Making a small helical binder fit a groove beside a charged loop

The most distinctive residue at this site is an arginine. It sits in a loop of the target, close to an asparagine and a strip of greasy helix residues, so a binder has to satisfy a positive charge and cover oily surface at once. The target is a cytosolic protein from Fimbriimonas ginsengisoli, and the sequence shown may be only one of its domains. The binder is a 65-residue minibinder that uses its helices 1 and 3. Every verdict on binding here comes from a computed interface score, and the structures are models too; nothing was measured.

Target sequence: MSISENVLWTLIRKEALGFGFKRQVPVGNYWLDFYCPEAKLCIEVDGEQHLLRADRDVRRDQALLEMGIKTIRVPSLDLFERTSAKVSAHLESITRECEQRSRRLRHEKRFGGER

Starting binder sequence: GLERALEALSEVYEAESDEELARNKAGLQRALRELSDEERRLFRQIYQVVAPILEKMAARRARRR

Predicted complex (target, then binder):
Amino acid sequence: MSISENVLWTLIRKEALGFGFKRQVPVGNYWLDFYCPEAKLCIEVDGEQHLLRADRDVRRDQALLEMGIKTIRVPSLDLFERTSAKVSAHLESITRECEQRSRRLRHEKRFGGER
Amino acid sequence: GLERALEALSEVYEAESDEELARNKAGLQRALRELSDEERRLFRQIYQVVAPILEKMAARRARRR
Repeated sequence: MSISENVLWTLIRKEALGFGFKRQVPVGNYWLDFYCPEAKLCIEVDGEQHLLRADRDVRRDQALLEMGIKTIRVPSLDLFERTSAKVSAHLESITRECEQRSRRLRHEKRFGGER
Repeated sequence: GLERALEALSEVYEAESDEELARNKAGLQRALRELSDEERRLFRQIYQVVAPILEKMAARRARRR
């Protein structure tokens, strides 16, 4: 794992945000950096090559979404900042998304799970 | 390795008693001795970012007690 991935993992492991994450999860032909099953949420740490692969990333994110998995992308540079403000903002965004999606998926399971 | 050292670091901030803190600090010390020079450099870079956040998380836990 990269330095940026290690920063993120140290902060989200052991349900630190209230949700369980797994690392390096295989889904189809893709490897997900971090994945929360309860929220069906993938977190990808984007390195410098992100700008060179934007079209591939869009196609990847859409394919995962068709499987019910949403992707949040975190720039690796934001995980190297001297201040923790950008890191904290990303953690809050991740937590909010997990809360919203887990609630939605639980509701679908109770009231719409006939397929 | 580096992952064990980072796990040991988070355990120090999770400690809820002086006795647990002492044990977890000893565990971190042991994990740091096992790092190569390169891994130790990486640990310091990661530490600068995560330590303030881990401290905030620990403070929030303490306020609930």

The arginine is the target's Arg13. In the starting model, binder Glu7 forms a salt bridge with it, and Glu3 forms another with target Arg23. Leu6 lies against target Asn6. On helix 3, Leu42, Ile46, Val49, Val50, Ile53 and Leu54 cover a greasy strip that includes target Ile3, Val7, Leu11 and Val87. Each mutant below is compared with the working design, meaning the best one so far.

1. The first mutant carries Glu7 to Lys on helix 1 and Leu42 to Asn on helix 3. It is predicted to bind worse, so the starting design stays the working design. Glu7 had its salt bridge with target Arg13, and Leu42 rested on target Ile3; neither replacement has a reliably modelled position. Part of the reason may be charge, since lysine brings a second positive group towards Arg13. The pair was tested together, so the blame can't be divided.

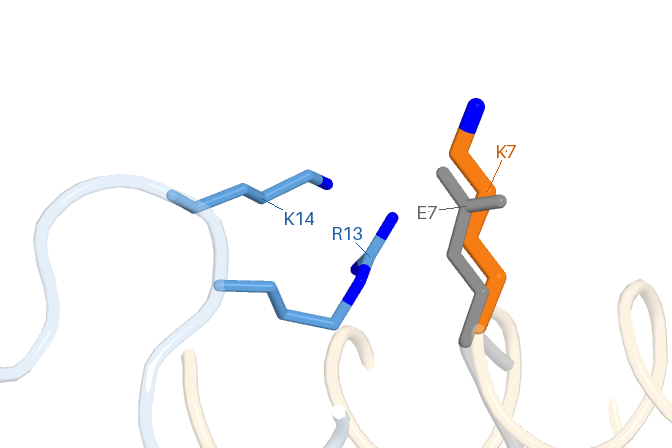
Gray is the old side chain, orange the new one and blue the target: Glu7 to Lys near target Arg13 and Lys14, with the mutant laid onto the earlier design's pose. Here and below, any dashes link polar atoms that lie close in one sampled model; only those that persist from model to model count as bonds in the text.

2. Next come Glu3 to Asp on helix 1 and Met57 to Gln near the end of helix 3. This mutant is superior by the score, and by a large margin, so both mutations are carried forward. Glu3 gives up its salt bridge with target Arg23, and Asp3 hydrogen-bonds to target Asn6 instead. Met57 had only grazed target Leu11 and Leu17, while the side chain of Gln57 hydrogen-bonds to the backbone of Leu11. A polar side chain probably suits that exposed backbone better than an oily one. Elsewhere Glu14 gains a salt bridge with Arg13, Leu2 reaches Ile3 and Ile46 reaches Phe80. Which mutation matters more is unknown.

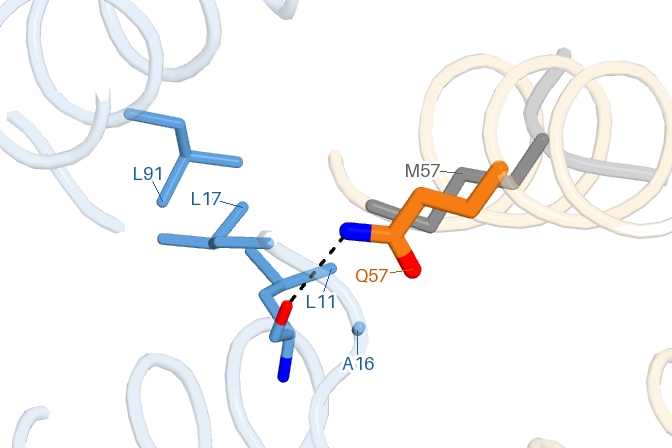
Met57 to Gln, with target residues Leu11, Ala16, Leu17 and Leu91.

3. This mutant combines Leu6 to Ala on helix 1 with Gln45 to Met on helix 3. The calculation disfavors it, and the working design is unchanged. Ala6 still touches target Asn6, and Met45 now lies against target Phe80, which Gln45 only brushed. Meanwhile Leu2 loses Ile3 and Ile46 loses Phe80. The smaller alanine may simply cover less surface than leucine, but the two mutations aren't separated.

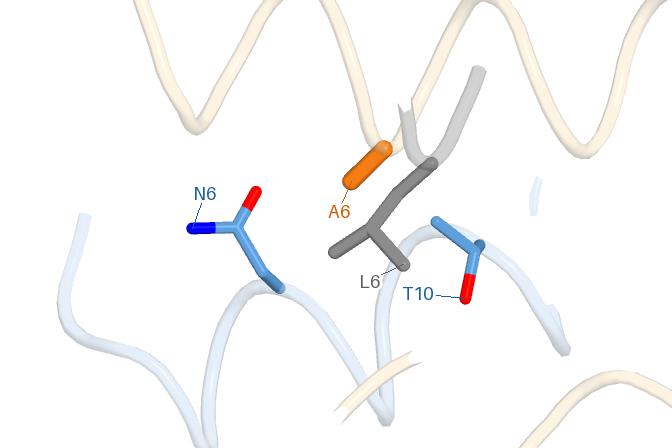
Leu6 to Ala, with target residues Asn6 and Thr10.

4. Here the single mutation is Arg44 to Glu on helix 3. The score comes out about level, and the working design keeps Arg44. Neither side chain has a lasting contact with the target, so even a full charge reversal has little nearby to act on.

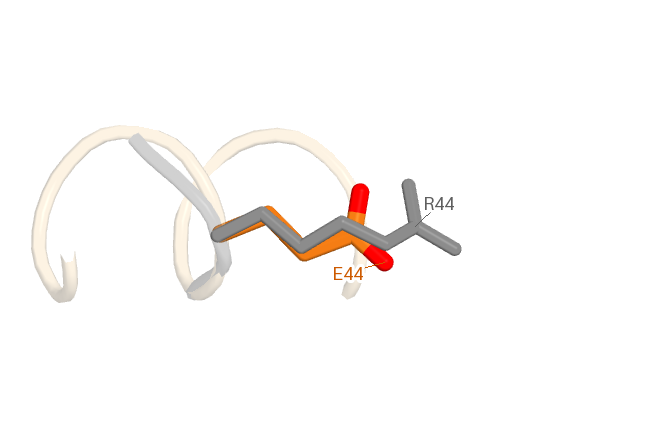
Arg44 to Glu, with no target residue close enough to be drawn.

5. Glu7 to Asp and Gln57 to Glu are made together. The modelled interaction gets much weaker, and neither mutation is kept. Before, Glu7 held its salt bridge with target Arg13 and Gln57 its hydrogen bond to the backbone of Leu11; afterwards neither side chain is placed with confidence. Aspartate keeps the negative charge but is shorter, and Glu57 adds a charge where a neutral group had worked. Either could contribute, and this mutant can't tell them apart.

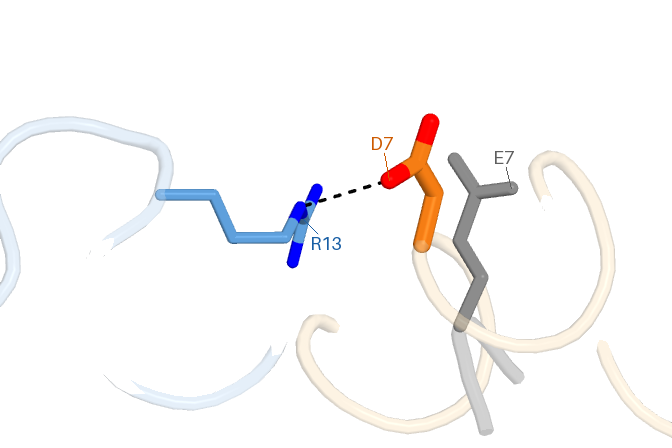
Glu7 to Asp, with target residue Arg13.

6. Two helix 1 mutations follow, Asp3 to His and Glu14 to Tyr. By the score this is a tie, so Asp3 and Glu14 stay. His3 swaps the hydrogen bond to target Asn6 for packing against it. Tyr14 loses the salt bridges to Arg13 and Lys14, though its ring lies along Lys14. Glu7 picks up contacts with target Trp9 and a salt bridge with Arg23, which may offset the lost charge pairing.

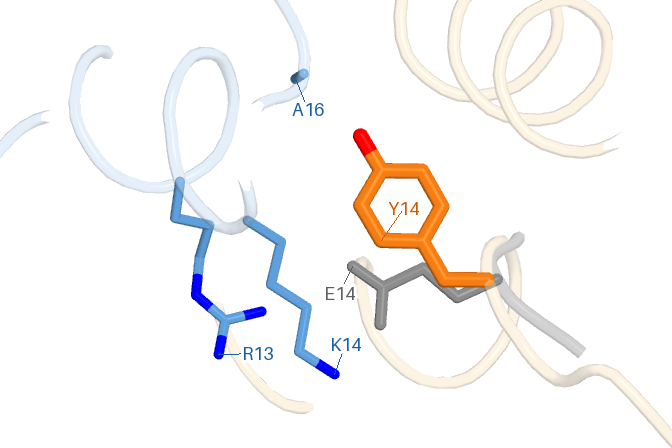
Glu14 to Tyr, with target residues Arg13, Lys14 and Ala16.

7. Phe43 to Tyr, on helix 3, adds one hydroxyl group. The mutation is expected to hurt, and the working design keeps Phe43. Neither side chain has a stable contact with the target. The one change listed is a new hydrogen bond from binder Ser10 to target Arg13, which would not be expected to weaken anything. The contacts leave this result unexplained.

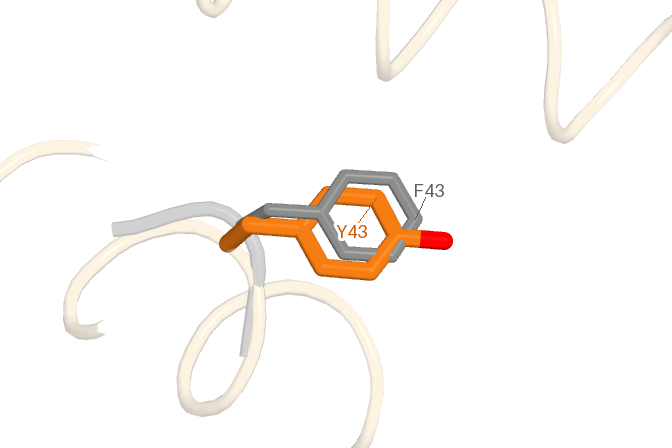
Phe43 to Tyr, with no target residue close enough to be drawn.

8. Ser10 to Ala, on helix 1, takes a hydroxyl group away. The calculation strongly favors it, and Ala10 joins the working design. Ser10 only skimmed target Thr10 and Arg13, whereas Ala10 sits snugly against both. As this is a single mutation, the gain belongs to it. A plausible reason is that a small nonpolar side chain fits this close spot without a hydroxyl that needs a partner.

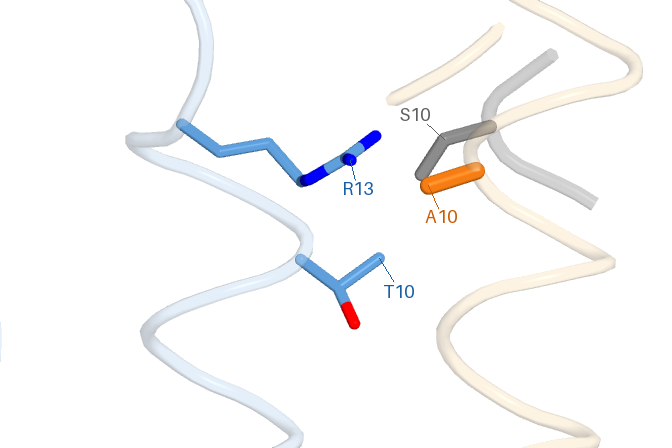
Ser10 to Ala, with target residues Thr10 and Arg13.

9. Gln45 to Ile and Val49 to Tyr both fall on helix 3. Together they are predicted to bind far worse, and neither is kept. Val49 had rested on target Phe80 while its backbone hydrogen-bonded to target Ser84, and Gln45 had light contact with Phe80 and Glu81. Neither new side chain settles into a trustworthy position. Tyrosine is much larger than valine and may not fit, though Ile45 could share the blame.

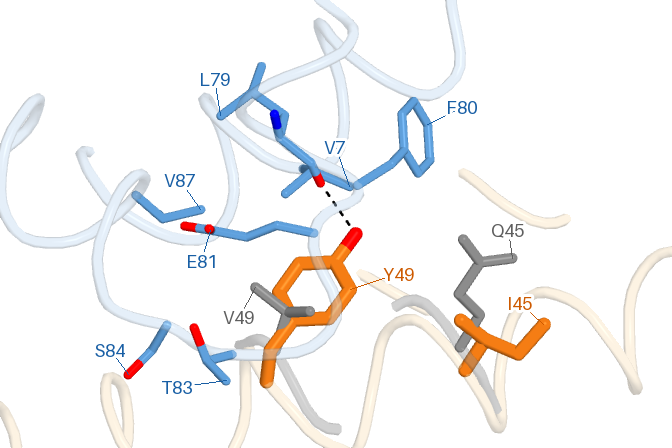
Val49 to Tyr and Gln45 to Ile, with target residues Val7, Leu79, Phe80, Glu81, Thr83, Ser84 and Val87.

10. Arg44 to Glu returns, this time on the working design with Ala10. Again there is no real difference, and Arg44 stays. The side chain still has no lasting target contact in either form, which agrees with the earlier test.

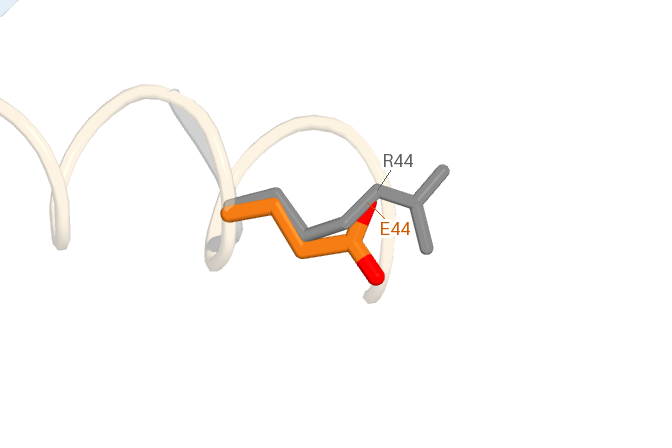
Arg44 to Glu in the Ala10 background, with no target residue close enough to be drawn.

11. Val49 to Leu is a modest enlargement on helix 3. The score barely moves, so valine remains. Leu49 keeps Phe80 and the backbone hydrogen bond to Ser84, and adds contacts with target Thr83 and Val87. In exchange, Ile53 loses its contact with Ser84. The extra greasy contact may be roughly cancelled by that loss.

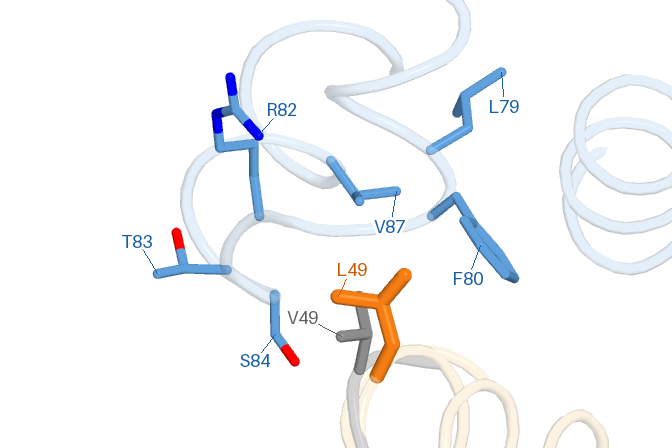
Val49 to Leu, with target residues Leu79, Phe80, Arg82, Thr83, Ser84 and Val87.

12. Ala10 to Val on helix 1 is paired with Leu54 to Met on helix 3. The pair is inferior by the score, by a wide margin, and is dropped. Val10 still touches target Thr10 and Arg13, but Met54 only grazes Leu11, where Leu54 had packed firmly. The whole binder shifts, and Asp3 trades Asn6 for salt bridges with Arg13 and Arg23. Valine's extra bulk may push the helix away, but the mutant doesn't isolate it.

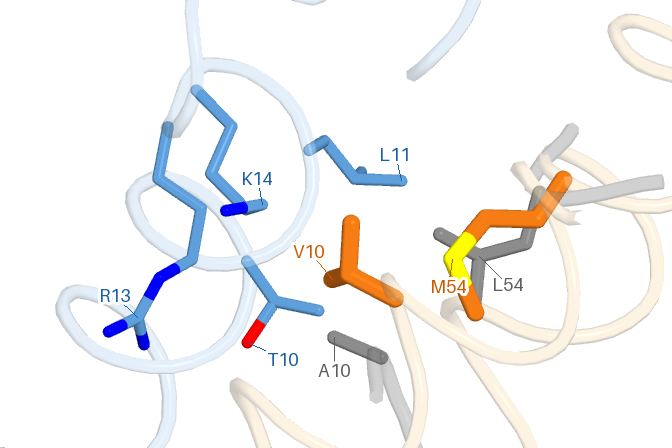
Ala10 to Val and Leu54 to Met, with target residues Thr10, Leu11, Arg13 and Lys14.

13. Val49 to Ala trims the same helix 3 position. The modelled interaction gets weaker, and valine stays. Ala49 loses both the packing on target Phe80 and the backbone hydrogen bond to Ser84, leaving glancing contacts with residues 81 to 84. Gln45 gains a hydrogen bond to the backbone of Phe80, evidently not enough to compensate. Alanine is probably too small to fill the space.

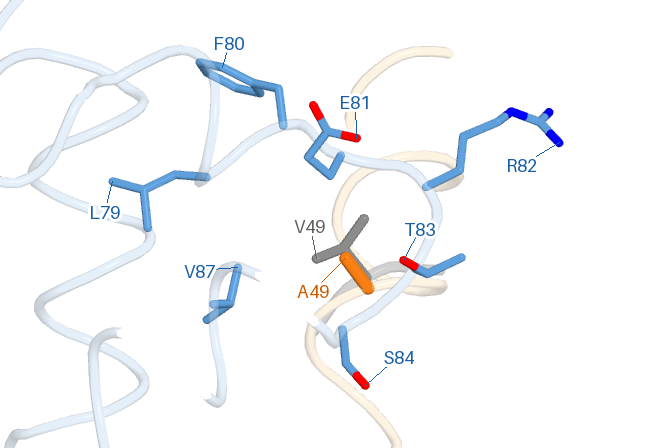
Val49 to Ala, with target residues Leu79, Phe80, Glu81, Arg82, Thr83, Ser84 and Val87.

14. Tyr47 to Phe, on helix 3, removes a hydroxyl. It is predicted to bind worse, and Tyr47 is retained. Neither version has a lasting contact with the target, yet Asp3, on another helix, loses its contacts with Asn6. That loss fits the poorer score, but the contacts don't show how residue 47 causes it.

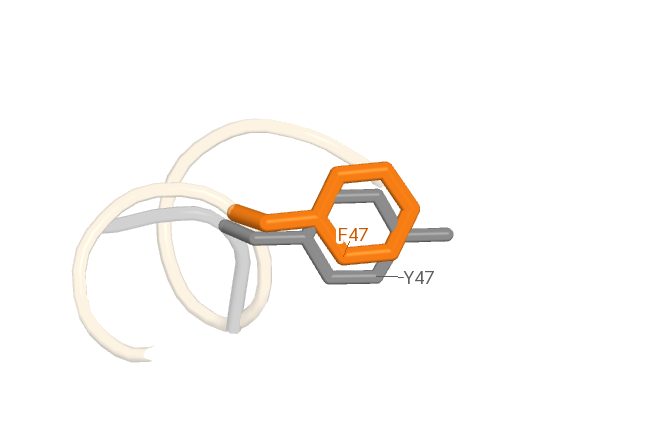
Tyr47 to Phe, with no target residue close enough to be drawn.

15. Asp18 to Pro on helix 2 is combined with Phe43 to Tyr on helix 3. The result is neutral, and neither mutation is adopted. Neither position has a stable target contact before or after. Phe43 to Tyr scored worse alone in the earlier Ser10 background, and the contacts don't explain the difference.

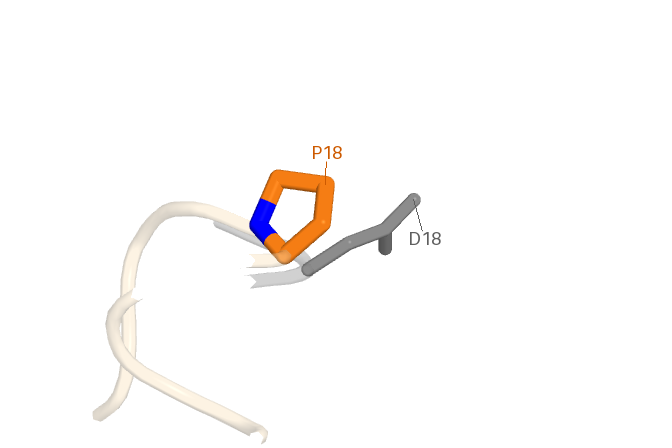
Asp18 to Pro, with no target residue close enough to be drawn.

16. Leu54 to Gln puts a polar group on the greasy face of helix 3. The calculation disfavors it, and leucine stays. Gln54 still lies against target Leu11, but Ala10 loses its contact with Arg13. Glutamine is probably a poorer match than leucine for an oily neighbor.

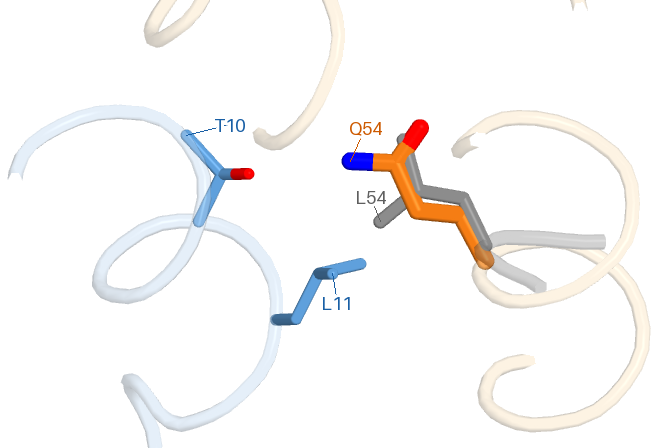
Leu54 to Gln, with target residues Thr10 and Leu11.

17. Ala59 to Glu adds a charge near the end of helix 3. It neither helps nor hurts by the score, and Ala59 stays. The position has no lasting target contact in either form, which fits the flat result.

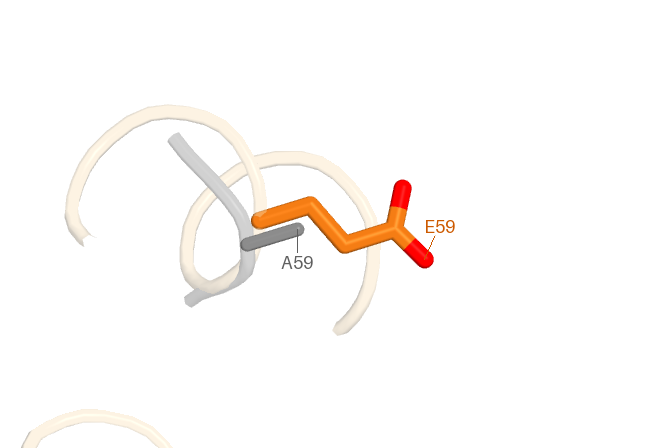
Ala59 to Glu, with no target residue close enough to be drawn.

The overall best is therefore the Ala10 mutant, which carries Asp3, Ala10 and Gln57. It is predicted to bind far better than the starting design, with a confidently modelled interface.

Final binder sequence: GLDRALEALAEVYEAESDEELARNKAGLQRALRELSDEERRLFRQIYQVVAPILEKQAARRARRR

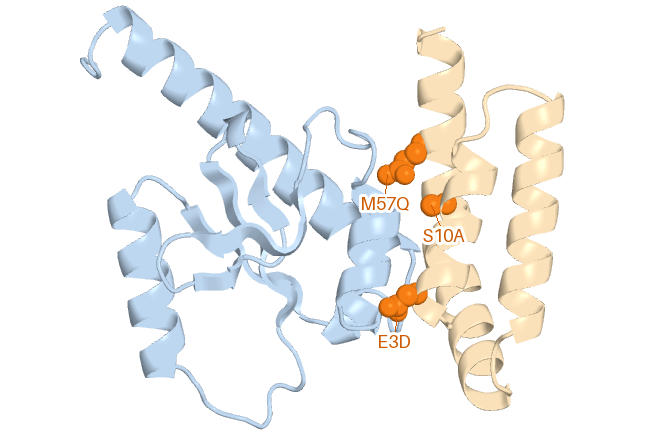
The whole final complex, with the target in pale blue, the binder in pale orange and the side chains that differ from the start as orange spheres.

What does this target want from a binder? The predictions favor two helices with different jobs. On helix 1, position 10 wants to be small and nonpolar against target Thr10 and Arg13: alanine clearly beats serine, and valine appears only in a losing pair. Asp3 suits Asn6, though histidine in a pair scored level. Glu14 answers the positive charges of Arg13 and Lys14, yet tyrosine was tolerated in that same pair. Leucine at position 6 is the safer choice, with its alanine test also confounded.

On helix 3, position 49 favors a mid-sized greasy residue: valine and leucine score alike, alanine is worse, and tyrosine fails alongside another mutation. Leu54 should stay leucine, since glutamine alone hurts and methionine lost in a pair. Ile46, Val50 and Ile53 complete the greasy face and were never varied. Gln57 offers a neutral polar group to the backbone of Leu11, and glutamate there is doubtful.

Avoid placing positive charge towards Arg13, or bulk or polarity where the fit is close and oily. Treat Glu7 with care: both of its replacements lost, but always in pairs, and it has no listed contact in the final model. Positions away from the target, such as 44 and 59, offer little to gain, though 43 and 47 show that a residue without target contacts can still matter to the score.